Side-chain changes in a minibinder directed at a Streptomyces RICIN domain-containing protein

The target, a RICIN domain-containing protein from Streptomyces or possibly one domain of it, has the sequence: MSSTLTRLASGVAALTAAVTFPVVTASPAAAEDSVQLQTGPKKCLEIKDGSSEDNAPLQQNSCSGEDWQRFTFEKSASGYEIKTFAGKCLMLGGQGRREGSPIVQNPCDKPSFHKDFRLHAQGDLVAIALYGFFLQVKDYSTLNGAPVVLERPAIDGSVQIFKRVK

The starting design, a 90-residue minibinder, has the sequence: MEKIKVKSKIVWEDDDRVVALAKLPDGQYLFVWATLEDGKIVSVSATLFSPGDNDGPVEPEFQKLDGNTAEFLVKMDGKWKLVEVEIPLN

The predicted pose of the binder on its target:
């Protein structure tokens, strides 16, 4: 029998390559990667009531430093996913890309274009877009509890620009 | 090359930055991201979008900054146009 079997045994010595894969367990996103999203009135975006439930809405509130006011921006193939404190993703609520649709959290494994945001950004400033519409506090409200919705571009307002604060 | 003059509105202002938004004649929108030093615009960049469009536009190309006026090459209706944006700072 030929020396070709010896070469096959040498090729199998690449067993060490298989050993390297068990170390790929992803760590949870570090707290240093998360940011607050501060609004023009110096308030923060948050998941309402610190809820970990599906469909919990995104809203504005006084900045508290709580984990449900922190978000992680993770690049995807087509844009960015925005992770919440509950390990969920921000996405469009309701049934469409319509003006006034709420932003909510849901499991990130949902196969949906409704969670792949485009960012228009410079440094810590960001406008967060979906289908050319932008995240905005509803009705330009400065009040605690005001919901975040998807809206057409606002030429006359700063409510679609957020500051990312570590 | 055709030169298009557009007005913008300031949508963000602090000591270090101004962000302006302009609506273009073809329905696209242009963000202009300006850096301030001593209350003056010292550099700009731009990003472009169309409402309802999921695909990214052709990126604008910076040409010139003169005081509060910035020029970019922008692809509009398949053609490059020179867009002059006035930023209403002060």
């Amino acid at each position: 029998m030929s020396s070709t079997l010896t070469r096959l045994a040498s090729g199998v010595a690449a067993l060490t390559a298989a050993v390297t894969f068990p170390v790929v367990t992803a760590s949870p996103a570090a707290a240093e990667d998360s940011v607050q999203l501060q609004t023009g009135p110096k308030k923060c975006l948050e998941i309402k009531d610190g809820s970990s439930e599906d469909n919990a809405p995104l809203q504005q509130n006084s900045c508290s430093g709580e984990d449900w006011q922190r978000f992680t921006f993770e690049k995807s193939a087509s844009g960015y996913e925005i992770k919440t404190f509950a390990g969920k993703c921000l996405m469009l609520g309701g049934q469409g890309r319509r003006e006034g649709s709420p932003i909510v959290q849901n499991p990130c494994d949902k196969p949906s274009f409704h969670k792949d945001f485009r960012l228009h950004a410079q440094g810590d400033l960001v406008a967060i877009a979906l289908y050319g519409f932008f995240l905005q506090v509803k009705d330009y409200s400065t009040l605690n509890g005001a919901p975040v919705v998807l809206e057409r571009p606002a030429i006359d307002g700063s409510v679609q620009i957020f500051k990312r604060v570590k | 090359m055709e030169k298009i003059k557009v007005k913008s509105k300031i949508v963000w202002e602090d000591d270090d930055r101004v962000v302006a938004l302009a609506k273009l004649p073809d329905g696209q929108y242009l963000f202009v991201w300006a850096t301030l030093e001593d209350g003056k615009i010292v550099s700009v960049s731009a990003t472009l979008f169309s409402p309802g469009d999921n695909d990214g536009p052709v990126e604008p190309e910076f040409q010139k900054l003169d005081g509060n006026t910035a020029e970019f090459l922008v692809k509009m209706d398949g053609k490059w146009k020179l867009v002059e944006v006035e930023i209403p700072l002060n």

The site combines target strand residues, including H120, L125, A127 and F134, with loops carrying Y131, P153, I155 and I161. The binder meets it with four strands and the loop following the last of them. All structures and binding outcomes here are computed, and none has been measured in the laboratory. Each candidate makes one change to the binder and is compared with the parent sequence, meaning the best design up to that point.

(1) With F49Y, binding to the target drops, according to the model. Binder F49, on strand 5, packs against target H120, F134 and P153, whereas the tyrosine variant cannot be placed reliably on the target. The added hydroxyl may find neither room nor a hydrogen-bonding partner among these rings.

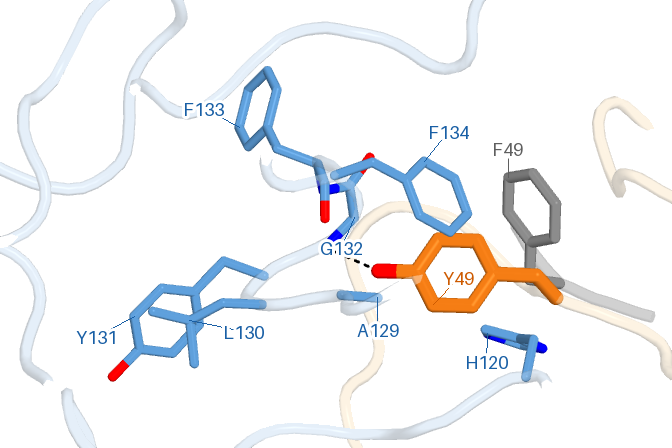
F49Y near target H120, Y131, F133 and F134, with the old side chain gray, the new one orange and target residues blue. Each close-up shows one of several predicted models, with close polar atoms joined by dashes; some don't hold up in repeat predictions, and the text doesn't count them.

(2) The Y29W variant is predicted to bind about as strongly as the parent sequence. Either ring at this strand 4 position rests on target P153 and I155, so the larger indole appears to add little. Binder P51 loses contact with target P153, and binder G52 loses its backbone hydrogen bond to target Y131, at no evident net cost. Y29 stays.

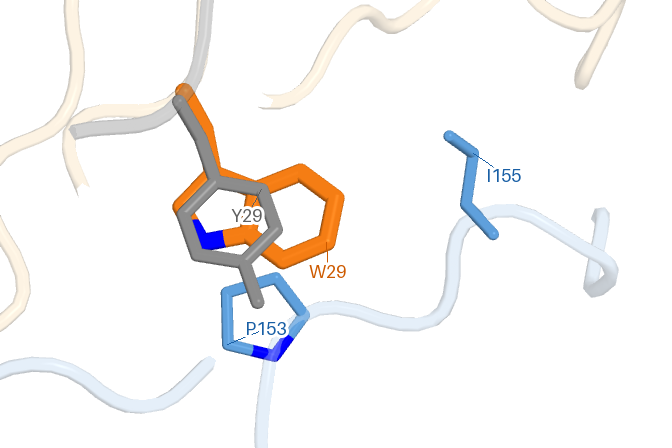
Y29W beside target P153 and I155.

(3) The calculations indicate that P51K is neutral toward complex formation. The binder's loop proline lies against target F133 and P153, while lysine keeps no lasting contact, and binder G52 and N54 also let go of target Y131. The contacts do not explain why these losses are tolerated, and the change is not adopted.

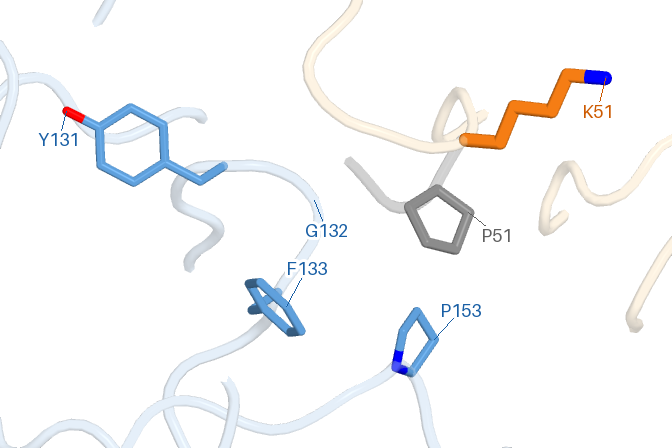
P51K with target Y131, G132, F133 and P153.

(4) For predicted binding, V19F is harmful. Binder V19, on strand 3, only grazes target L125 and I161, and with phenylalanine the model settles on no dependable arrangement. Light contact need not mean spare room, and the ring probably crowds its surroundings.

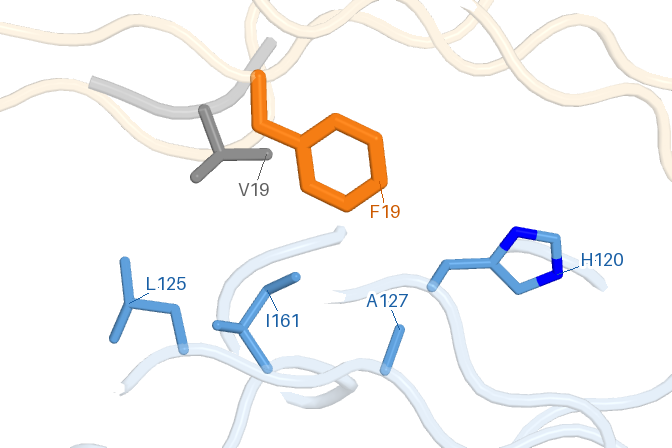
V19F among target H120, L125, A127 and I161.

(5) As a result of T47I, computed affinity decreases. Binder T47, on strand 5, forms a hydrogen bond with target H120. Isoleucine is also branched but lacks the hydroxyl, and its complex is left uncertain, which suggests that the histidine needs a suitable polar partner here.

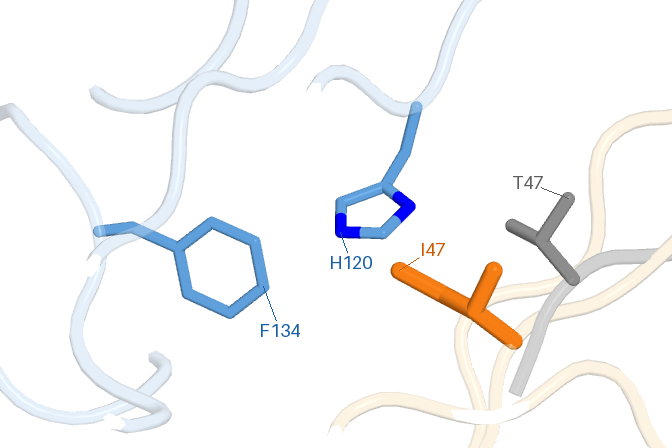
T47I near target H120 and F134.

(6) With W12Y, the binder is expected to hold the target more avidly. Tryptophan on strand 2 touches target L125, I161 and K163, and tyrosine retains only the two hydrophobic partners. Elsewhere, binder T47 now packs against target H120, while binder V11 leaves target I161. The smaller ring may let the sheet sit more comfortably. This candidate becomes the parent sequence.

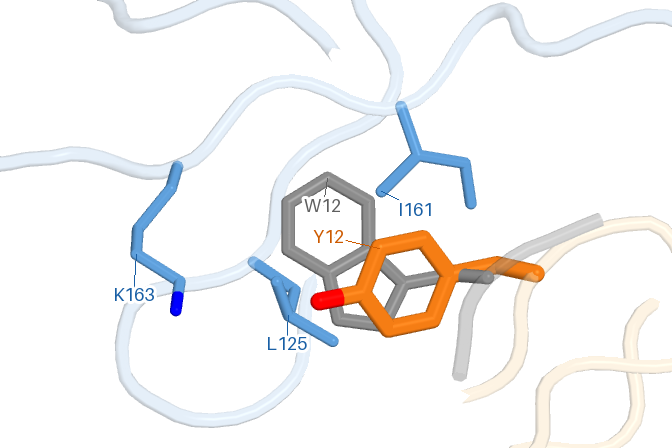
W12Y beside target L125, I161 and K163.

(7) With F31V, modelled binding falls sharply. Binder F31 reaches from strand 4 to target H120, A127 and F134, and the valine variant yields no trustworthy complex. Valine is hydrophobic but much shorter, and presumably leaves a gap at the center of the interface.

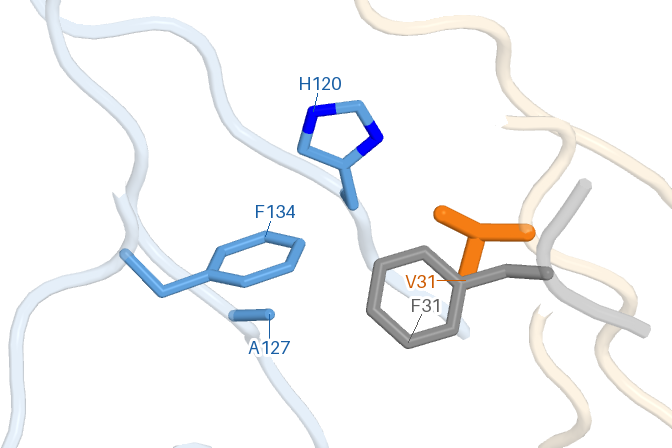
F31V facing target H120, A127 and F134.

(8) The T47D variant is predicted to bind far less strongly than the parent sequence. Threonine both packs against target H120 and hydrogen bonds to it, whereas aspartate leaves the binding mode unresolved. Polarity alone therefore seems insufficient, perhaps because a carboxylate is costly to bury and suits a strand poorly.

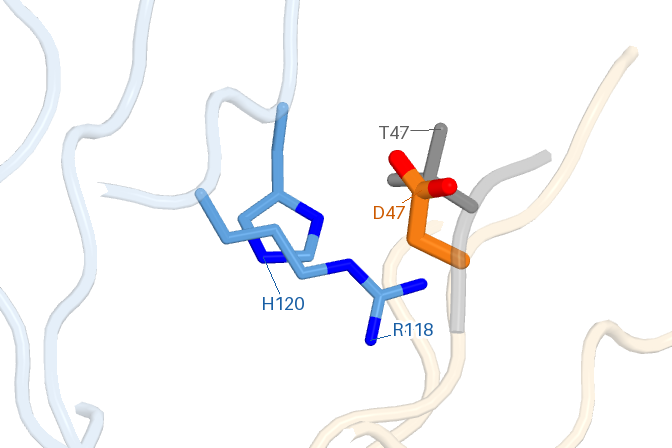
T47D near target R118 and H120.

(9) The calculations indicate that F49Y, now made alongside Y12, strongly disfavors complex formation. Binder F49 here contacts target G132 as well as H120, F134 and P153, and tyrosine again gives no credible placement. The repeated result supports the inference that this space cannot accept an extra hydroxyl.

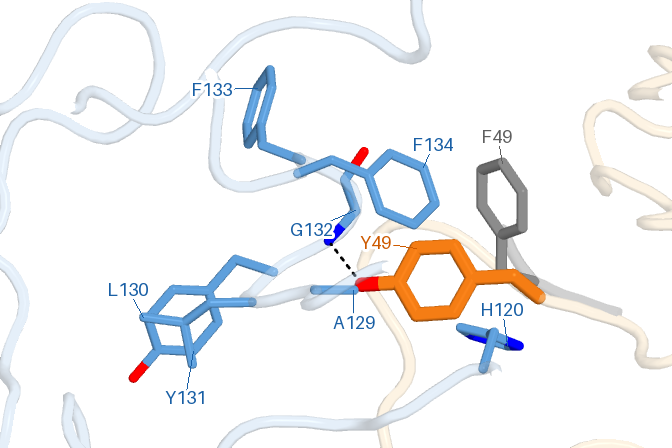
F49Y, in the Y12 background, near target H120, G132, F133 and F134.

(10) P57M is detrimental to predicted binding. This binder loop proline rests against target R118, a contact methionine does not sustain. Packing of binder T47 on target H120 and of binder N54 on target Y131 also disappears, so the rigid proline may help to position its neighbors.

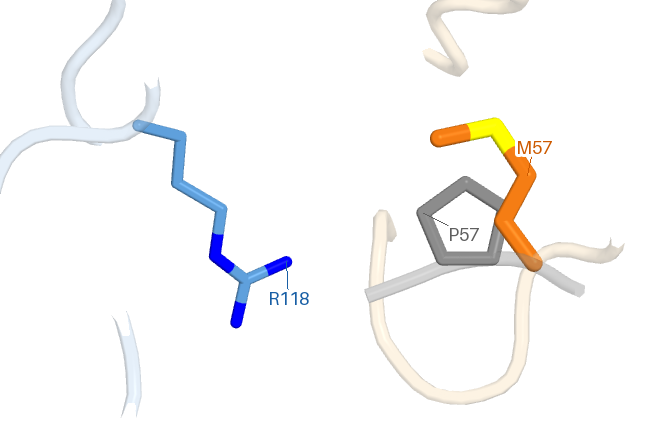
P57M beside target R118.

(11) As a result of V11A, expected affinity declines. Valine on strand 2 only brushes target A154 and S158, and alanine gains a backbone hydrogen bond to S158. However, binder T47 loses both its interactions with target H120, and binder G52 its bond to target Y131. A gain at one edge plausibly shifts the binder away from more useful contacts.

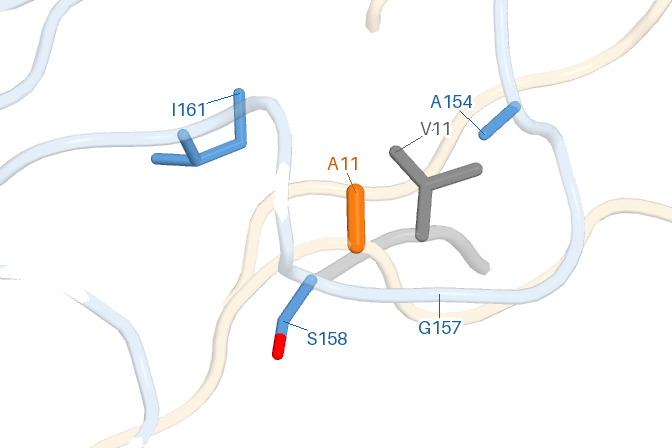
V11A with target A154, G157, S158 and I161.

(12) With F49A, the model suggests that the binder grips the target more tightly. Of the ring's partners, target H120, G132, F134 and P153, alanine keeps only F134. Binder L21 gains contact with target P153, while binder F31 gives up target H120 and A127. Taken with the tyrosine results, this suggests a cramped position where removing bulk matters more than preserving contacts. A49 joins Y12 in the parent sequence.

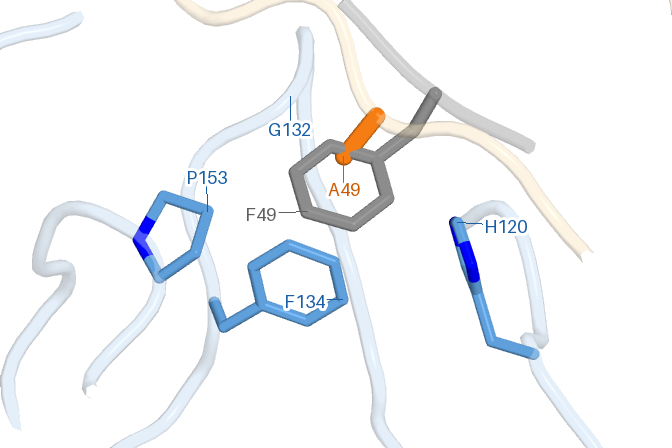
F49A among target H120, G132, F134 and P153.

(13) With P51A, binding drops in the model. In the current parent sequence, binder P51 packs against target G132, F133, R152 and P153, but alanine only skims Y131, G132 and F133. New contact between binder W33 and target I161 apparently fails to compensate. Lost packing is a likely cause, although lysine shed its contacts without penalty in the starting design.

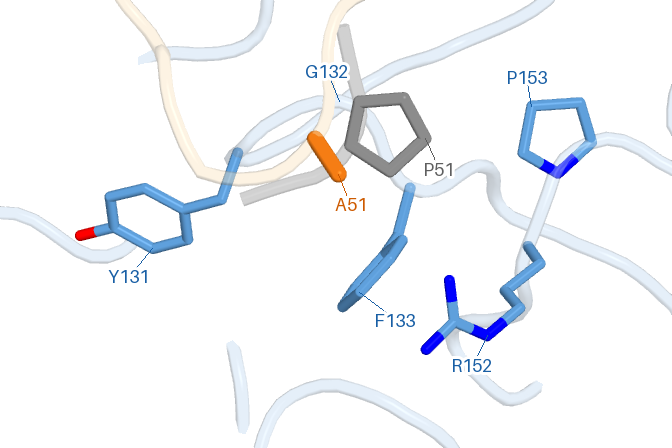
P51A near target Y131, G132, F133, R152 and P153.

(14) The P51I variant is predicted to bind more strongly than the parent sequence. Isoleucine keeps proline's contacts with target F133, R152 and P153, dropping only G132. Binder W33 again reaches target I161, but since it also does so with alanine, the likelier advantage is a branched nonpolar side chain that covers this patch well. I51 is carried forward.

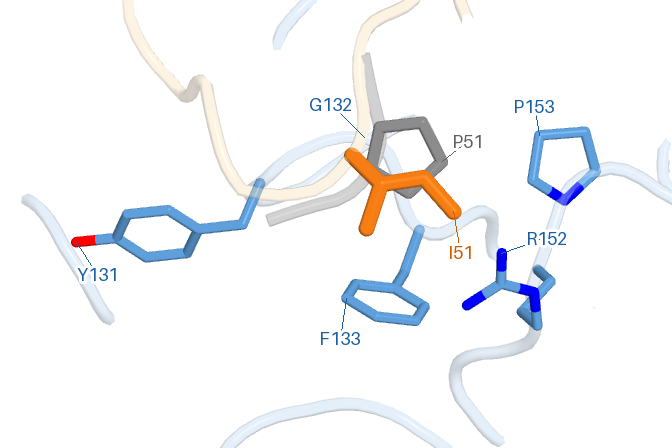
P51I against target F133, R152 and P153.

(15) The calculations indicate that G52R greatly disfavors complex formation. The binder's loop glycine makes a backbone hydrogen bond with target Y131, while arginine forms no persistent contact. Binder W33 also loses its backbone bond to target Q122, although binder P57 regains target R118. Because the Y131 bond is lost harmlessly in candidates 2 and 3, the penalty may reflect a wider disturbance from arginine's bulk, charge or backbone preferences.

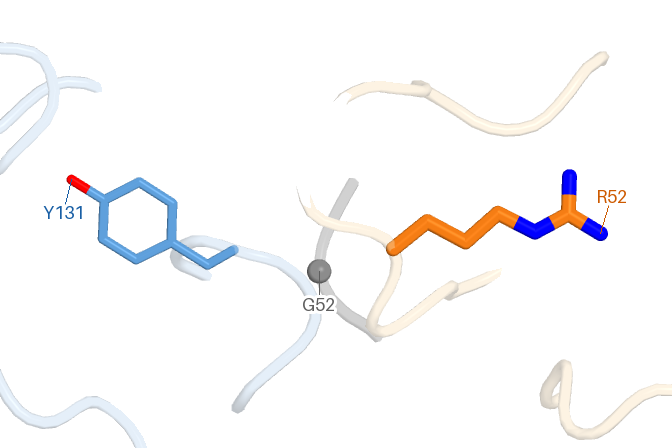
G52R beside target Y131.

(16) L21M is unfavorable for predicted binding. Leucine on strand 3 packs against target P153 and I155. Methionine keeps both and adds A154, while binder V11 gains a backbone hydrogen bond to target S158. These added contacts do not account for the decline, though methionine's flexibility may carry a cost. L21 is retained.

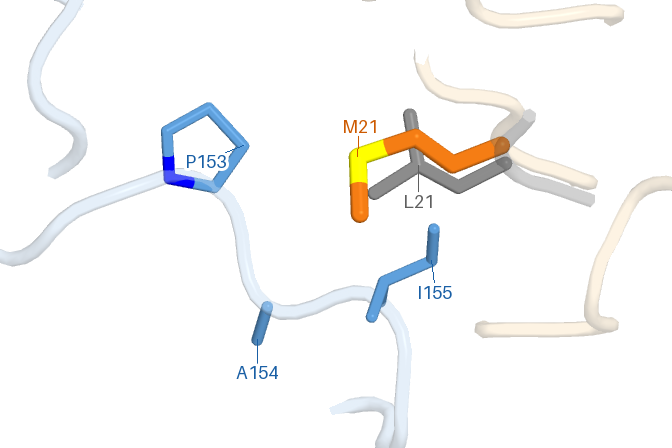
L21M with target P153, A154 and I155.

The best design overall is candidate 14, which combines W12Y, F49A and P51I. It has a confidently modelled interface and is predicted to bind far better than the starting design. Its sequence is: MEKIKVKSKIVYEDDDRVVALAKLPDGQYLFVWATLEDGKIVSVSATLASIGDNDGPVEPEFQKLDGNTAEFLVKMDGKWKLVEVEIPLN

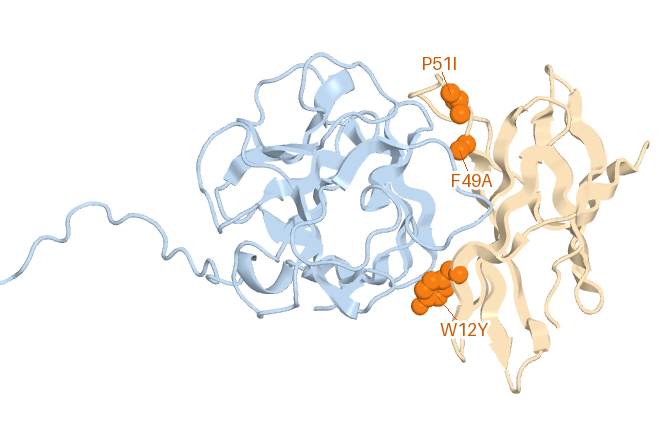
The whole final complex, with the target pale blue, the binder pale orange and the side chains that differ from the start shown as orange spheres.

Against this target, the predictions favor a closely fitted, largely nonpolar face with a few well-placed polar groups. At the center, they favor phenylalanine at binder position 31 and a small alanine at 49, both against target F134, with threonine at 47 bonding to target H120. Around these, they prefer tyrosine at 12 over target L125 and I161, leucine at 21 on target P153 and I155, and isoleucine at 51 on target F133, R152 and P153. Valine at 11 and 19, glycine at 52 and proline at 57 each fare better than the one alternative tried. Binder W33, spanning target H120 to L125, and the salt bridge from binder R17 to target D124 persist in the final model, but their importance is untested.

The predictions argue against adding bulk at 19, 49 or 52, shortening the side chain at 31 or 51, and replacing T47 with either a purely hydrophobic or an acidic residue. Throughout, they appear to reward how well the whole binder sits more than how many neighbors any one side chain touches.